Designing a Minibinder Against Large Ribosomal Subunit Protein eL13 from the Asgard Group

The target is the large ribosomal subunit protein eL13 from the Asgard group.

Target sequence: MSFDIIAEPTVKSPRDGRPKRGRGFSSEETAQAGLTINEARRMGLIVDLRRKTVHPENVKALKQYMKDLEKLVASLAEEDKPAKVKDVAPADDLASLRAVKKTEVPMLVKAGIKTFEDLAYCDITKVAKKTGIDENRITAMVKAALRKV

Starting binder sequence: SEEEEAEEFLEEIERRLRRIERNGPNYRNAFRALRAMGRFFEEYLPDEDGDDREARFIGRILYFLMRQRGRSRSPRKLLKVLKILYRMMKRRVQ

Computed backbone of the complex, before any changes:
Amino acid sequence: MSFDIIAEPTVKSPRDGRPKRGRGFSSEETAQAGLTINEARRMGLIVDLRRKTVHPENVKALKQYMKDLEKLVASLAEEDKPAKVKDVAPADDLASLRAVKKTEVPMLVKAGIKTFEDLAYCDITKVAKKTGIDENRITAMVKAALRKV
Amino acid sequence: SEEEEAEEFLEEIERRLRRIERNGPNYRNAFRALRAMGRFFEEYLPDEDGDDREARFIGRILYFLMRQRGRSRSPRKLLKVLKILYRMMKRRVQ
Repeated sequence: MSFDIIAEPTVKSPRDGRPKRGRGFSSEETAQAGLTINEARRMGLIVDLRRKTVHPENVKALKQYMKDLEKLVASLAEEDKPAKVKDVAPADDLASLRAVKKTEVPMLVKAGIKTFEDLAYCDITKVAKKTGIDENRITAMVKAALRKV
Repeated sequence: SEEEEAEEFLEEIERRLRRIERNGPNYRNAFRALRAMGRFFEEYLPDEDGDDREARFIGRILYFLMRQRGRSRSPRKLLKVLKILYRMMKRRVQ
């Protein structure tokens, strides 16, 4: 048996097509996903304190829920990003990062990435599409930029 | 009245967000604003009936950010999210 995340905002299994509230995740399932019971409830998850079983699918769903919330918050932060404001601010030397080649800097700038902060918190998939740079390389760039912010 | 108290609290949150934006956000001032918004939400906007999709959305994001102490984002990006959540919360008071 696999549980979808009971609370919005994420994708539900399309097979049965019904987002019904079940009994909830067990306390051990939330713990294995790195959540306390209180944190899970505050983030909209239903916890069933009577159930002690652990279904690996439920732990995976909880971890995916946390990733989906991260993506949602990132998308909210980018909603009002004006390109012109970034153009007037002093740009960082992205090529100073070992993971970033000089030939890649113009591509990153065209995608709206001008500072270490922009690079550190970018959407890897979106930037890879805009620049044509491999996602693995973008991931390495993000890690290098996080050291600078 | 409770409505007047909520509006005063929202006005204080708005003033804090504007001050942070003018003076430059950092992790401390953005996180302090986040905690104030969380307290407002718990006191005035709890989803007691479970039917309020927008309240659940606001709550999930606030608590997710507080769990990470706002450090998964730059302070400027955190401020942008806080401004969006503030507008959503203000609309619900009226």

No laboratory measurement of affinity supports anything below: the structures and the outcomes alike are computed predictions.

1. Trial 1 made three edits to the starting design: R56→A and G59→A in binder helix 3, and R73→K in the loop that follows it. Together they were predicted to be harmless, scoring level with the start, and the starting design remained the best design so far. R73 had formed a salt bridge with the target's E70 and rested against the target's V73, whereas K73 made no lasting contact. Position 56 touched nothing before or after, and G59 had only come near the target's R42, which A59 did not. The binder also settled into a shifted pose, in which its R87 lost a salt bridge with the target's D80. The contacts do not explain why these losses cost nothing.

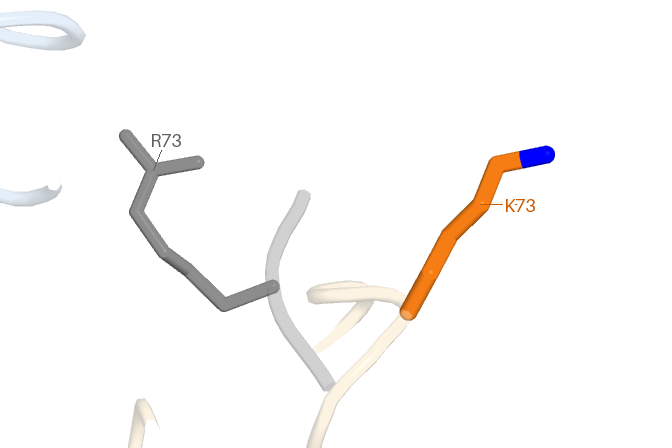
Close-up of R73→K, with the old side chain in gray, the new one in orange and no target residue (blue) close enough to be drawn; the old binder is laid onto the new pose. Dashes in these pictures mark polar contacts in a single prediction; some don't hold up in repeat predictions, and the text doesn't count them.

2. Trial 2 combined E14→R in helix 1 with K80→R and I84→V in helix 4. The set scored above the starting design, so all three edits were carried forward. K80 had lain against the target's A77; R80 kept that contact and also reached D80 and K81. V84 stayed against the target's L76, as I84 had, and position 14 touched nothing in either form. The pose shifted again: the binder's I61 gained contact with L76, while its R73 lost both E70 and V73. One likely contribution is the positive charge of R80 lying close to the negative D80, though the trial cannot separate the three edits.

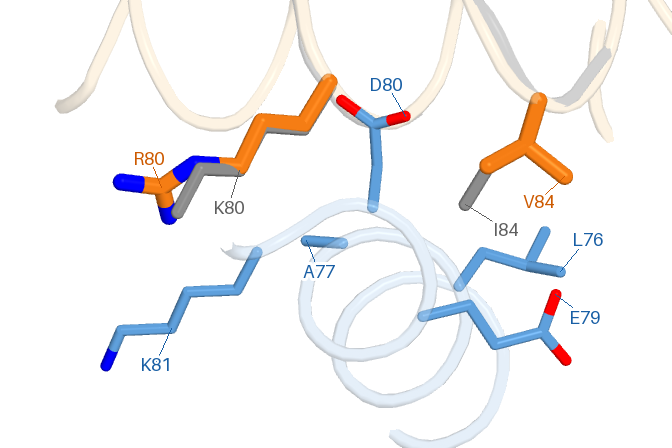
Close-up of K80→R and I84→V beside the target's L76, A77, E79, D80 and K81, with the old binder laid onto the new pose.

3. Trial 3 made two edits in helix 3, G59→Q and R67→A. The pair was predicted to boost binding and became the best design so far. The side chain of Q59 formed a hydrogen bond to the backbone of the target's R42, which G59 had only approached. At position 67 the change ran the other way. R67 had held a salt bridge with the target's E39, a hydrogen bond to the backbone of G34, and contacts with L35, M43 and M66; A67 kept only a contact with E39. The new hydrogen bond from Q59 may have helped, but the contacts do not show why losing so many at position 67 was affordable.

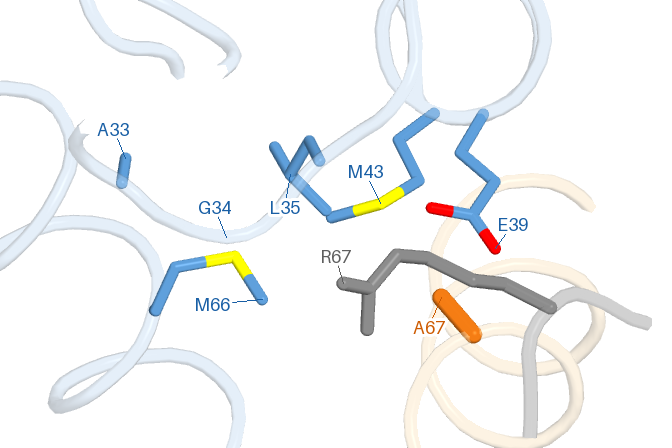
Close-up of R67→A beside the target's A33, G34, L35, E39, M43 and M66.

4. Trial 4 paired F64→L in helix 3 with R80→S in helix 4. This variant scored below the best design so far, which was kept. F64 had been buried against the target's M43, M66, L69, E70 and V73; L64 held the first four but lost V73. S80 stayed near A77 and D80, with a hydrogen bond to D80, but no longer met K81. Several binder residues gained contacts, including Q68 with E70, while I61 lost L72. Both new side chains are smaller than the old ones, so they probably filled less of the surface, though either edit could have been the costly one.

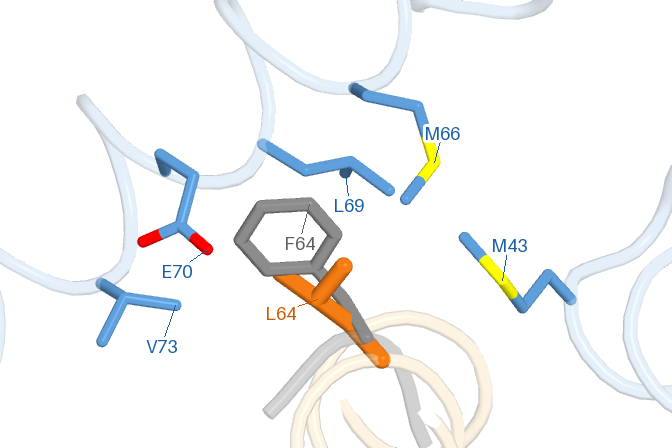
Close-up of F64→L beside the target's M43, M66, L69, E70 and V73.

5. Trial 5 made four edits: E3→R and R18→Y in helix 1, E42→D in helix 2, and K83→R in helix 4. The combination was predicted to be helpful, and all four edits went forward. R18 had merely grazed the target's Y121 and V149, while Y18 lay against E117 and Y121 and formed a hydrogen bond with D118. D42 made a salt bridge with the target's R42 that E42 was not making in this pose. R83 kept K83's salt bridge with D80, and position 3 touched nothing. Nearby, the binder's E11 and R15 gained contact with Y121, and R14 gained a salt bridge with E117, while F57 and I61 lost L72. Y18 offers an aromatic ring as well as a polar group, which plausibly suits this mixed patch, but credit cannot be divided among the edits.

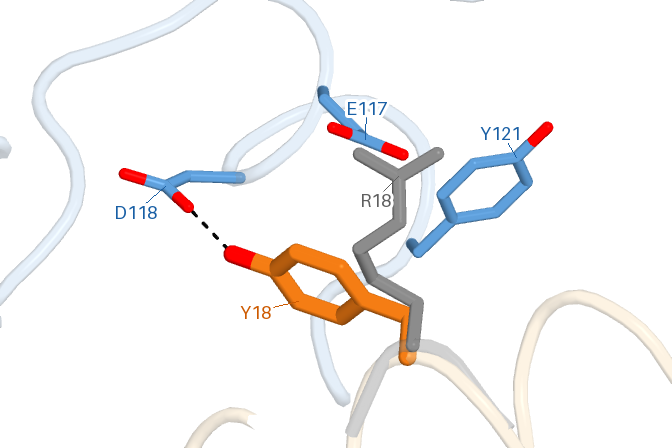
Close-up of R18→Y beside the target's E117, D118 and Y121, with the old binder laid onto the new pose.

6. Trial 6 tested Y18→K in helix 1 together with R80→L in helix 4. The two were predicted to diminish binding, and the best design so far stood. K18 lost E117, D118 and Y121 and came near only V149. L80 still met A77 and now K81, but gave up D80 and the hydrogen bond that R80's side chain had made to the backbone of A77. The binder's E11 also lost Y121, and its R14 lost the salt bridge with E117. A likely reason is that lysine has no ring to set against Y121 and leucine no charge to offer D80.

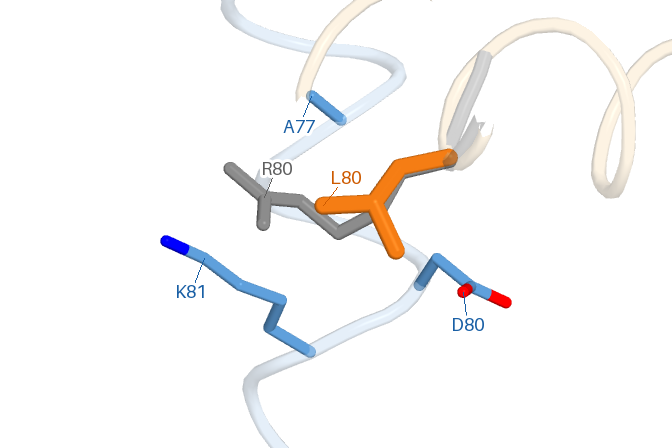
Close-up of R80→L beside the target's A77, D80 and K81, with the old binder laid onto the new pose.

7. Trial 7 changed three residues of helix 3: F57→M, R60→A and F64→Y. The result was predicted to be neutral, so the best design so far did not change. M57 kept the target's F3 and gained L72, but lost M1 and L76. R60 had hydrogen-bonded to the backbone of F3 and I5 and lain against M43; A60 only skimmed M43, Y65 and L69. Y64 touched the same five target residues as F64. Tyrosine is aromatic and close to phenylalanine in size, which may be why it fitted there.

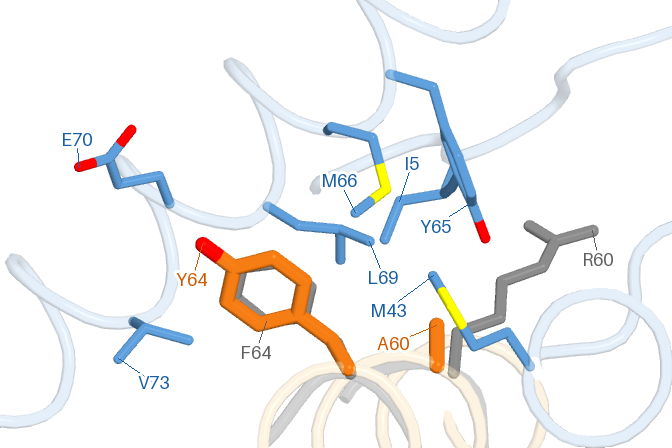
Close-up of F64→Y and R60→A beside the target's I5, M43, Y65, M66, L69, E70 and V73.

8. Trial 8 paired D42→E in helix 2 with A67→D in helix 3. The variant scored below the best design so far and was set aside. E42 lost the salt bridge with the target's R42. D67 formed one with that same R42, but it also sat close to the target's E39. Elsewhere the binder's R73 regained its salt bridge with E70, while Y63 lost a hydrogen bond to R42. Repulsion between D67 and E39, both negative, is a plausible cost, though the loss at position 42 may have mattered too.

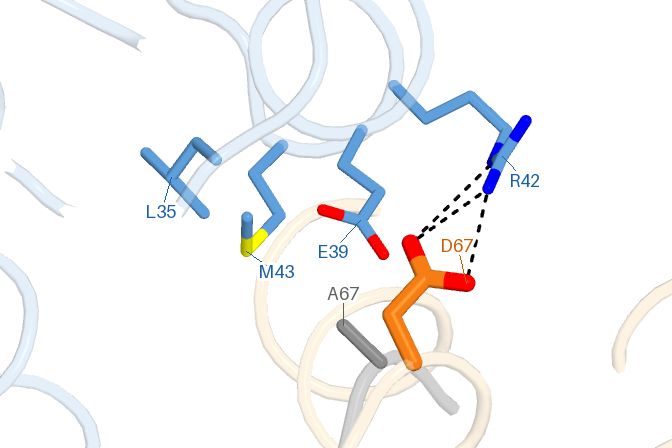
Close-up of A67→D beside the target's L35, E39, R42 and M43.

9. Trial 9 made four edits: R14→A in helix 1, E54→A and L65→P in helix 3, and R80→V in helix 4. It scored far below the best design so far, which was retained. The model found no dependable way to dock this variant, so there are no new contacts to compare. Before the edits, R14 had bridged to the target's E117 and met Y121, E54 had touched F3, L65 had touched V73, and R80 had met A77 and D80. Removing two positive charges that faced E117 and D80 probably hurt, but the four edits cannot be told apart.

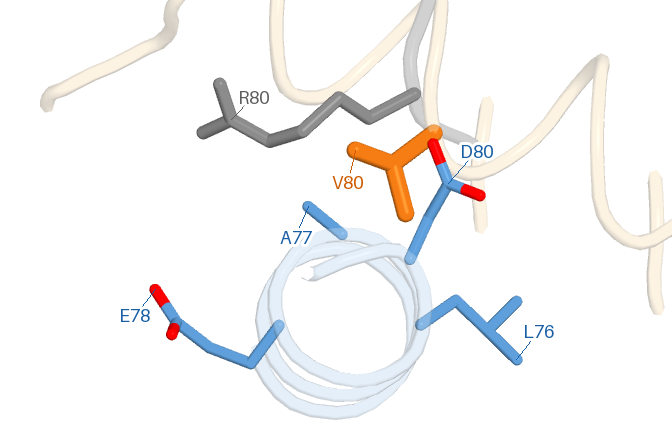
Close-up of R80→V beside the target's L76, A77, E78 and D80, with the variant laid onto the earlier design's pose.

10. Trial 10 changed two neighbors in helix 3, Y63→K and F64→E. The pair was predicted to be severely harmful, and neither edit was kept. Again the model gave no trustworthy docked position. Y63 had hydrogen-bonded to the target's R42 and lain against it, and F64 had filled the patch formed by M43, M66, L69, E70 and V73. The likely problem is charge: K63 would bring a positive group toward R42, and E64 a negative one toward E70.

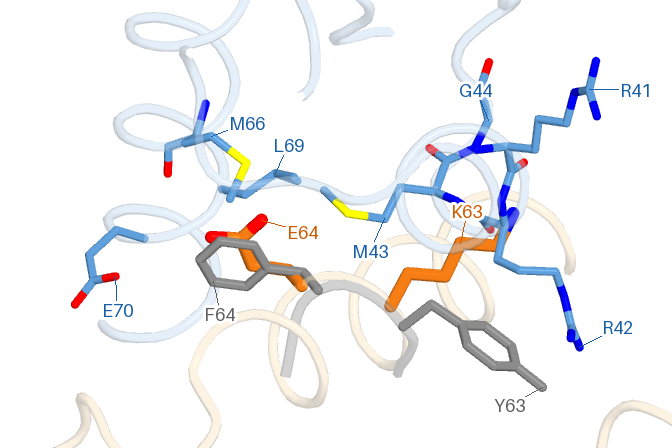
Close-up of F64→E and Y63→K beside the target's R41, R42, M43, G44, M66, L69 and E70, with the variant laid onto the earlier design's pose.

11. Trial 11 combined F64→L in helix 3 with R83→E in helix 4. It was predicted to diminish binding by a large margin, leaving the best design so far in place. As in trial 4, L64 lost V73 but kept the other four target residues. E83 lost the salt bridge with D80 and made no lasting contact. The binder's E11 also lost Y121 and its I61 lost L76, while Q68 gained a hydrogen bond to E70. Turning a positive side chain negative opposite D80 would be expected to repel, though F64→L may have added to the drop.

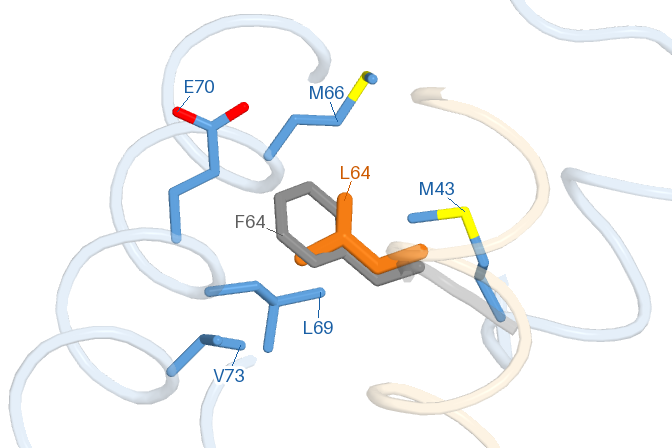
Close-up of F64→L beside the target's M43, M66, L69, E70 and V73.

12. Trial 12 made four edits: Y18→R in helix 1, Y63→R in helix 3, and L85→F and R87→H in helix 4. The set scored far below the best design so far, and none of it was carried forward. R18 lost all of Y18's contacts, R63 only skimmed the target's R42 and M43, and H87 lost the salt bridge with D80. F85 did gain contact with L76. The binder's E11 and R14 also lost their partners, Y121 and E117. Placing R63 near the equally positive R42 was probably unfavorable, but the share of each edit is unknown.

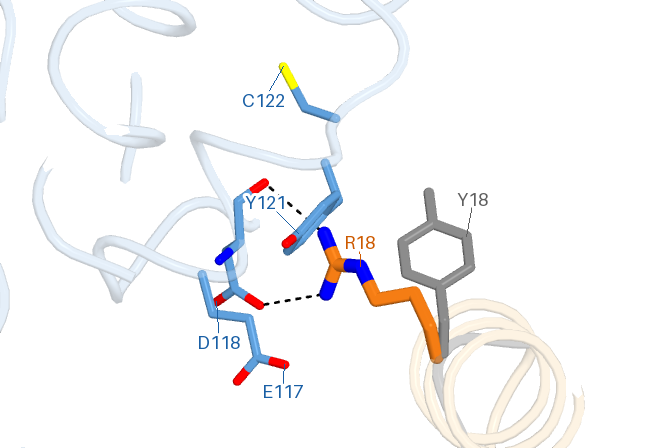
Close-up of Y18→R beside the target's E117, D118, Y121 and C122, with the old binder laid onto the new pose.

13. Trial 13 made three edits in helix 3: R53→P, R60→A and Y63→F. Together they were predicted to boost binding, and all three joined the best design so far. P53 still touched the target's F3. A60 gave up R60's hydrogen bonds to the backbone of F3 and I5, keeping only glancing contacts. F63 lost the hydrogen bond to R42 but lay against both R42 and M43. The binder's Q59 gained M43, and its Q68 and R73 each regained a bond with E70. The less polar ring of F63 may suit M43 better, though the gain belongs to the set.

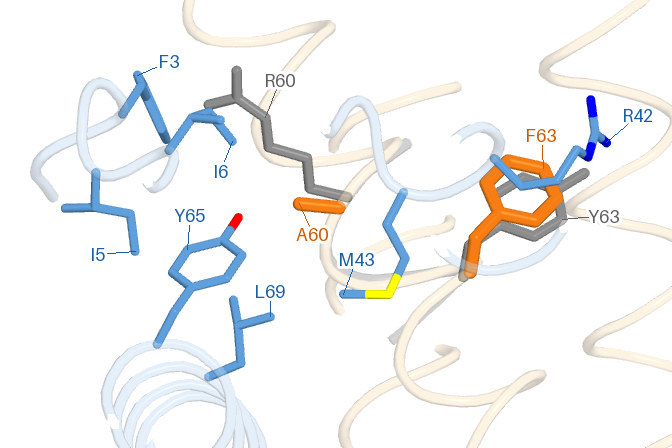
Close-up of R60→A and Y63→F beside the target's F3, I5, I6, R42, M43, Y65 and L69.

14. Trial 14 paired R22→K in helix 1 with A30→V in helix 2. The edits were predicted to be harmless and left the score about level, so the best design so far was unchanged. K22 kept the salt bridge with the target's D118 but lost the hydrogen bond to the backbone of G112. Position 30 touched nothing either way. The binder's R19 lost its hydrogen bonds to the backbone of Y121 and C122. Keeping a positive charge opposite D118 may have limited the cost.

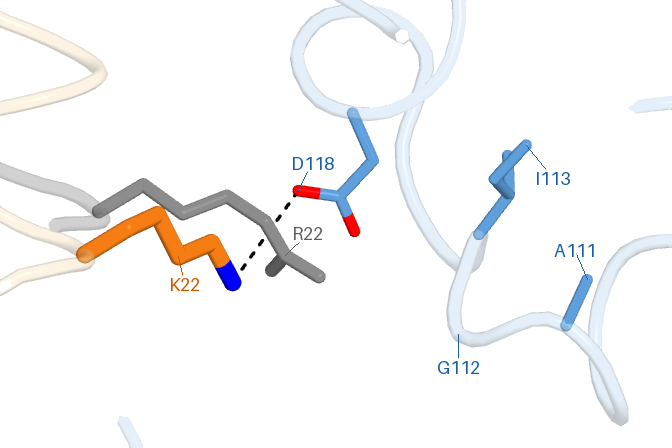
Close-up of R22→K beside the target's A111, G112, I113 and D118.

15. Trial 15 combined D42→E in helix 2 with A60→P and F63→G in helix 3. The variant was predicted to be strongly harmful, and the best design so far was kept. E42 again lost the salt bridge with the target's R42. P60 had the same glancing contacts as A60, while G63 only skimmed R42 and M43. The binder's R14 and R19 also lost hydrogen bonds around Y121 and C122. Glycine has no side chain to cover R42 and M43, a likely part of the loss, though the other edits may have shared in it.

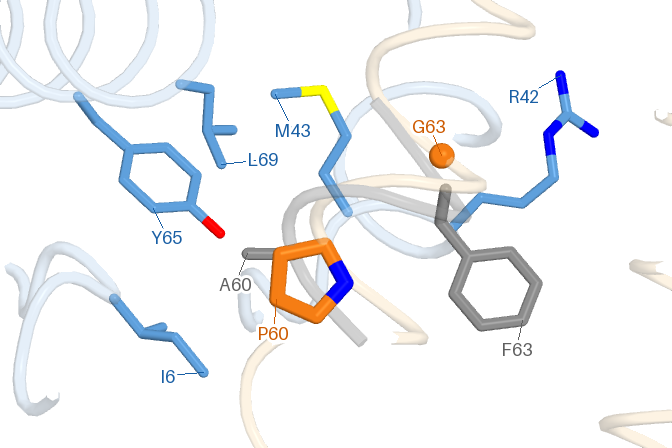
Close-up of A60→P and F63→G beside the target's I6, R42, M43, Y65 and L69.

The best design overall was the one from trial 13, which scored far above the start.

Final binder sequence: SEREEAEEFLEEIRRRLYRIERNGPNYRNAFRALRAMGRFFDEYLPDEDGDDPEARFIQAILFFLMAQRGRSRSPRKLLRVLRVLYRMMKRRVQ

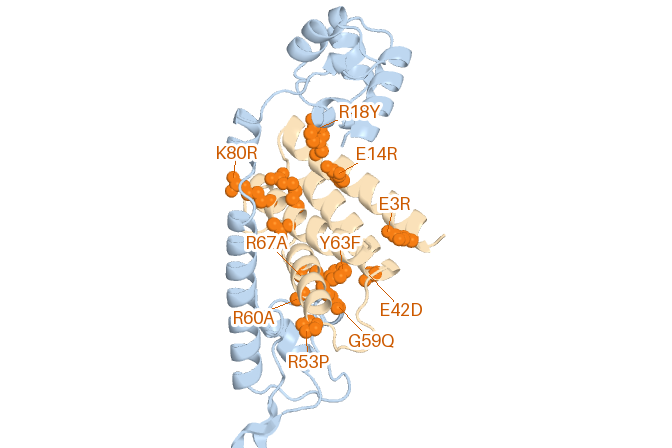
The whole final complex, with the target in pale blue, the binder in pale orange and the side chains that differ from the start as orange spheres.

What this target wants from a binder, as far as the predictions show, is an oily, aromatic center with charged side chains around it. At the center, binder position 64 favors a large aromatic side chain against M43, M66, L69, E70 and V73: F and Y both served, while L and E appeared only in losing sets. Position 63 also favors an aromatic ring beside R42 and M43, and K, R and G there all came with large losses. F57, I61, V81 and V84 extend this oily contact toward F3, V73, L76 and A77.

Around D80, positive side chains are favored. R80 is the best supported, since S, L and V all appeared in losing sets. Position 83 accepted K or R, but E came with a large loss. R87 also pairs with D80, though its contact once vanished without a penalty. In helix 1, Y18 suits E117, D118 and Y121 better than K or R seemed to, with R14 and R22 adding positive charge toward E117 and D118.

At position 42, D is the safer choice opposite R42, as both returns to E lost the salt bridge in sets that scored lower. Q59 adds a hydrogen bond nearby. Small A is enough at positions 60 and 67, where the arginines proved dispensable. The predictions advise against negative charge near E39, E70 or D80, positive charge at position 63, and small side chains where the aromatic ones sit. Because the edits were tried in groups, most of these preferences are well-founded suspicions rather than isolated effects.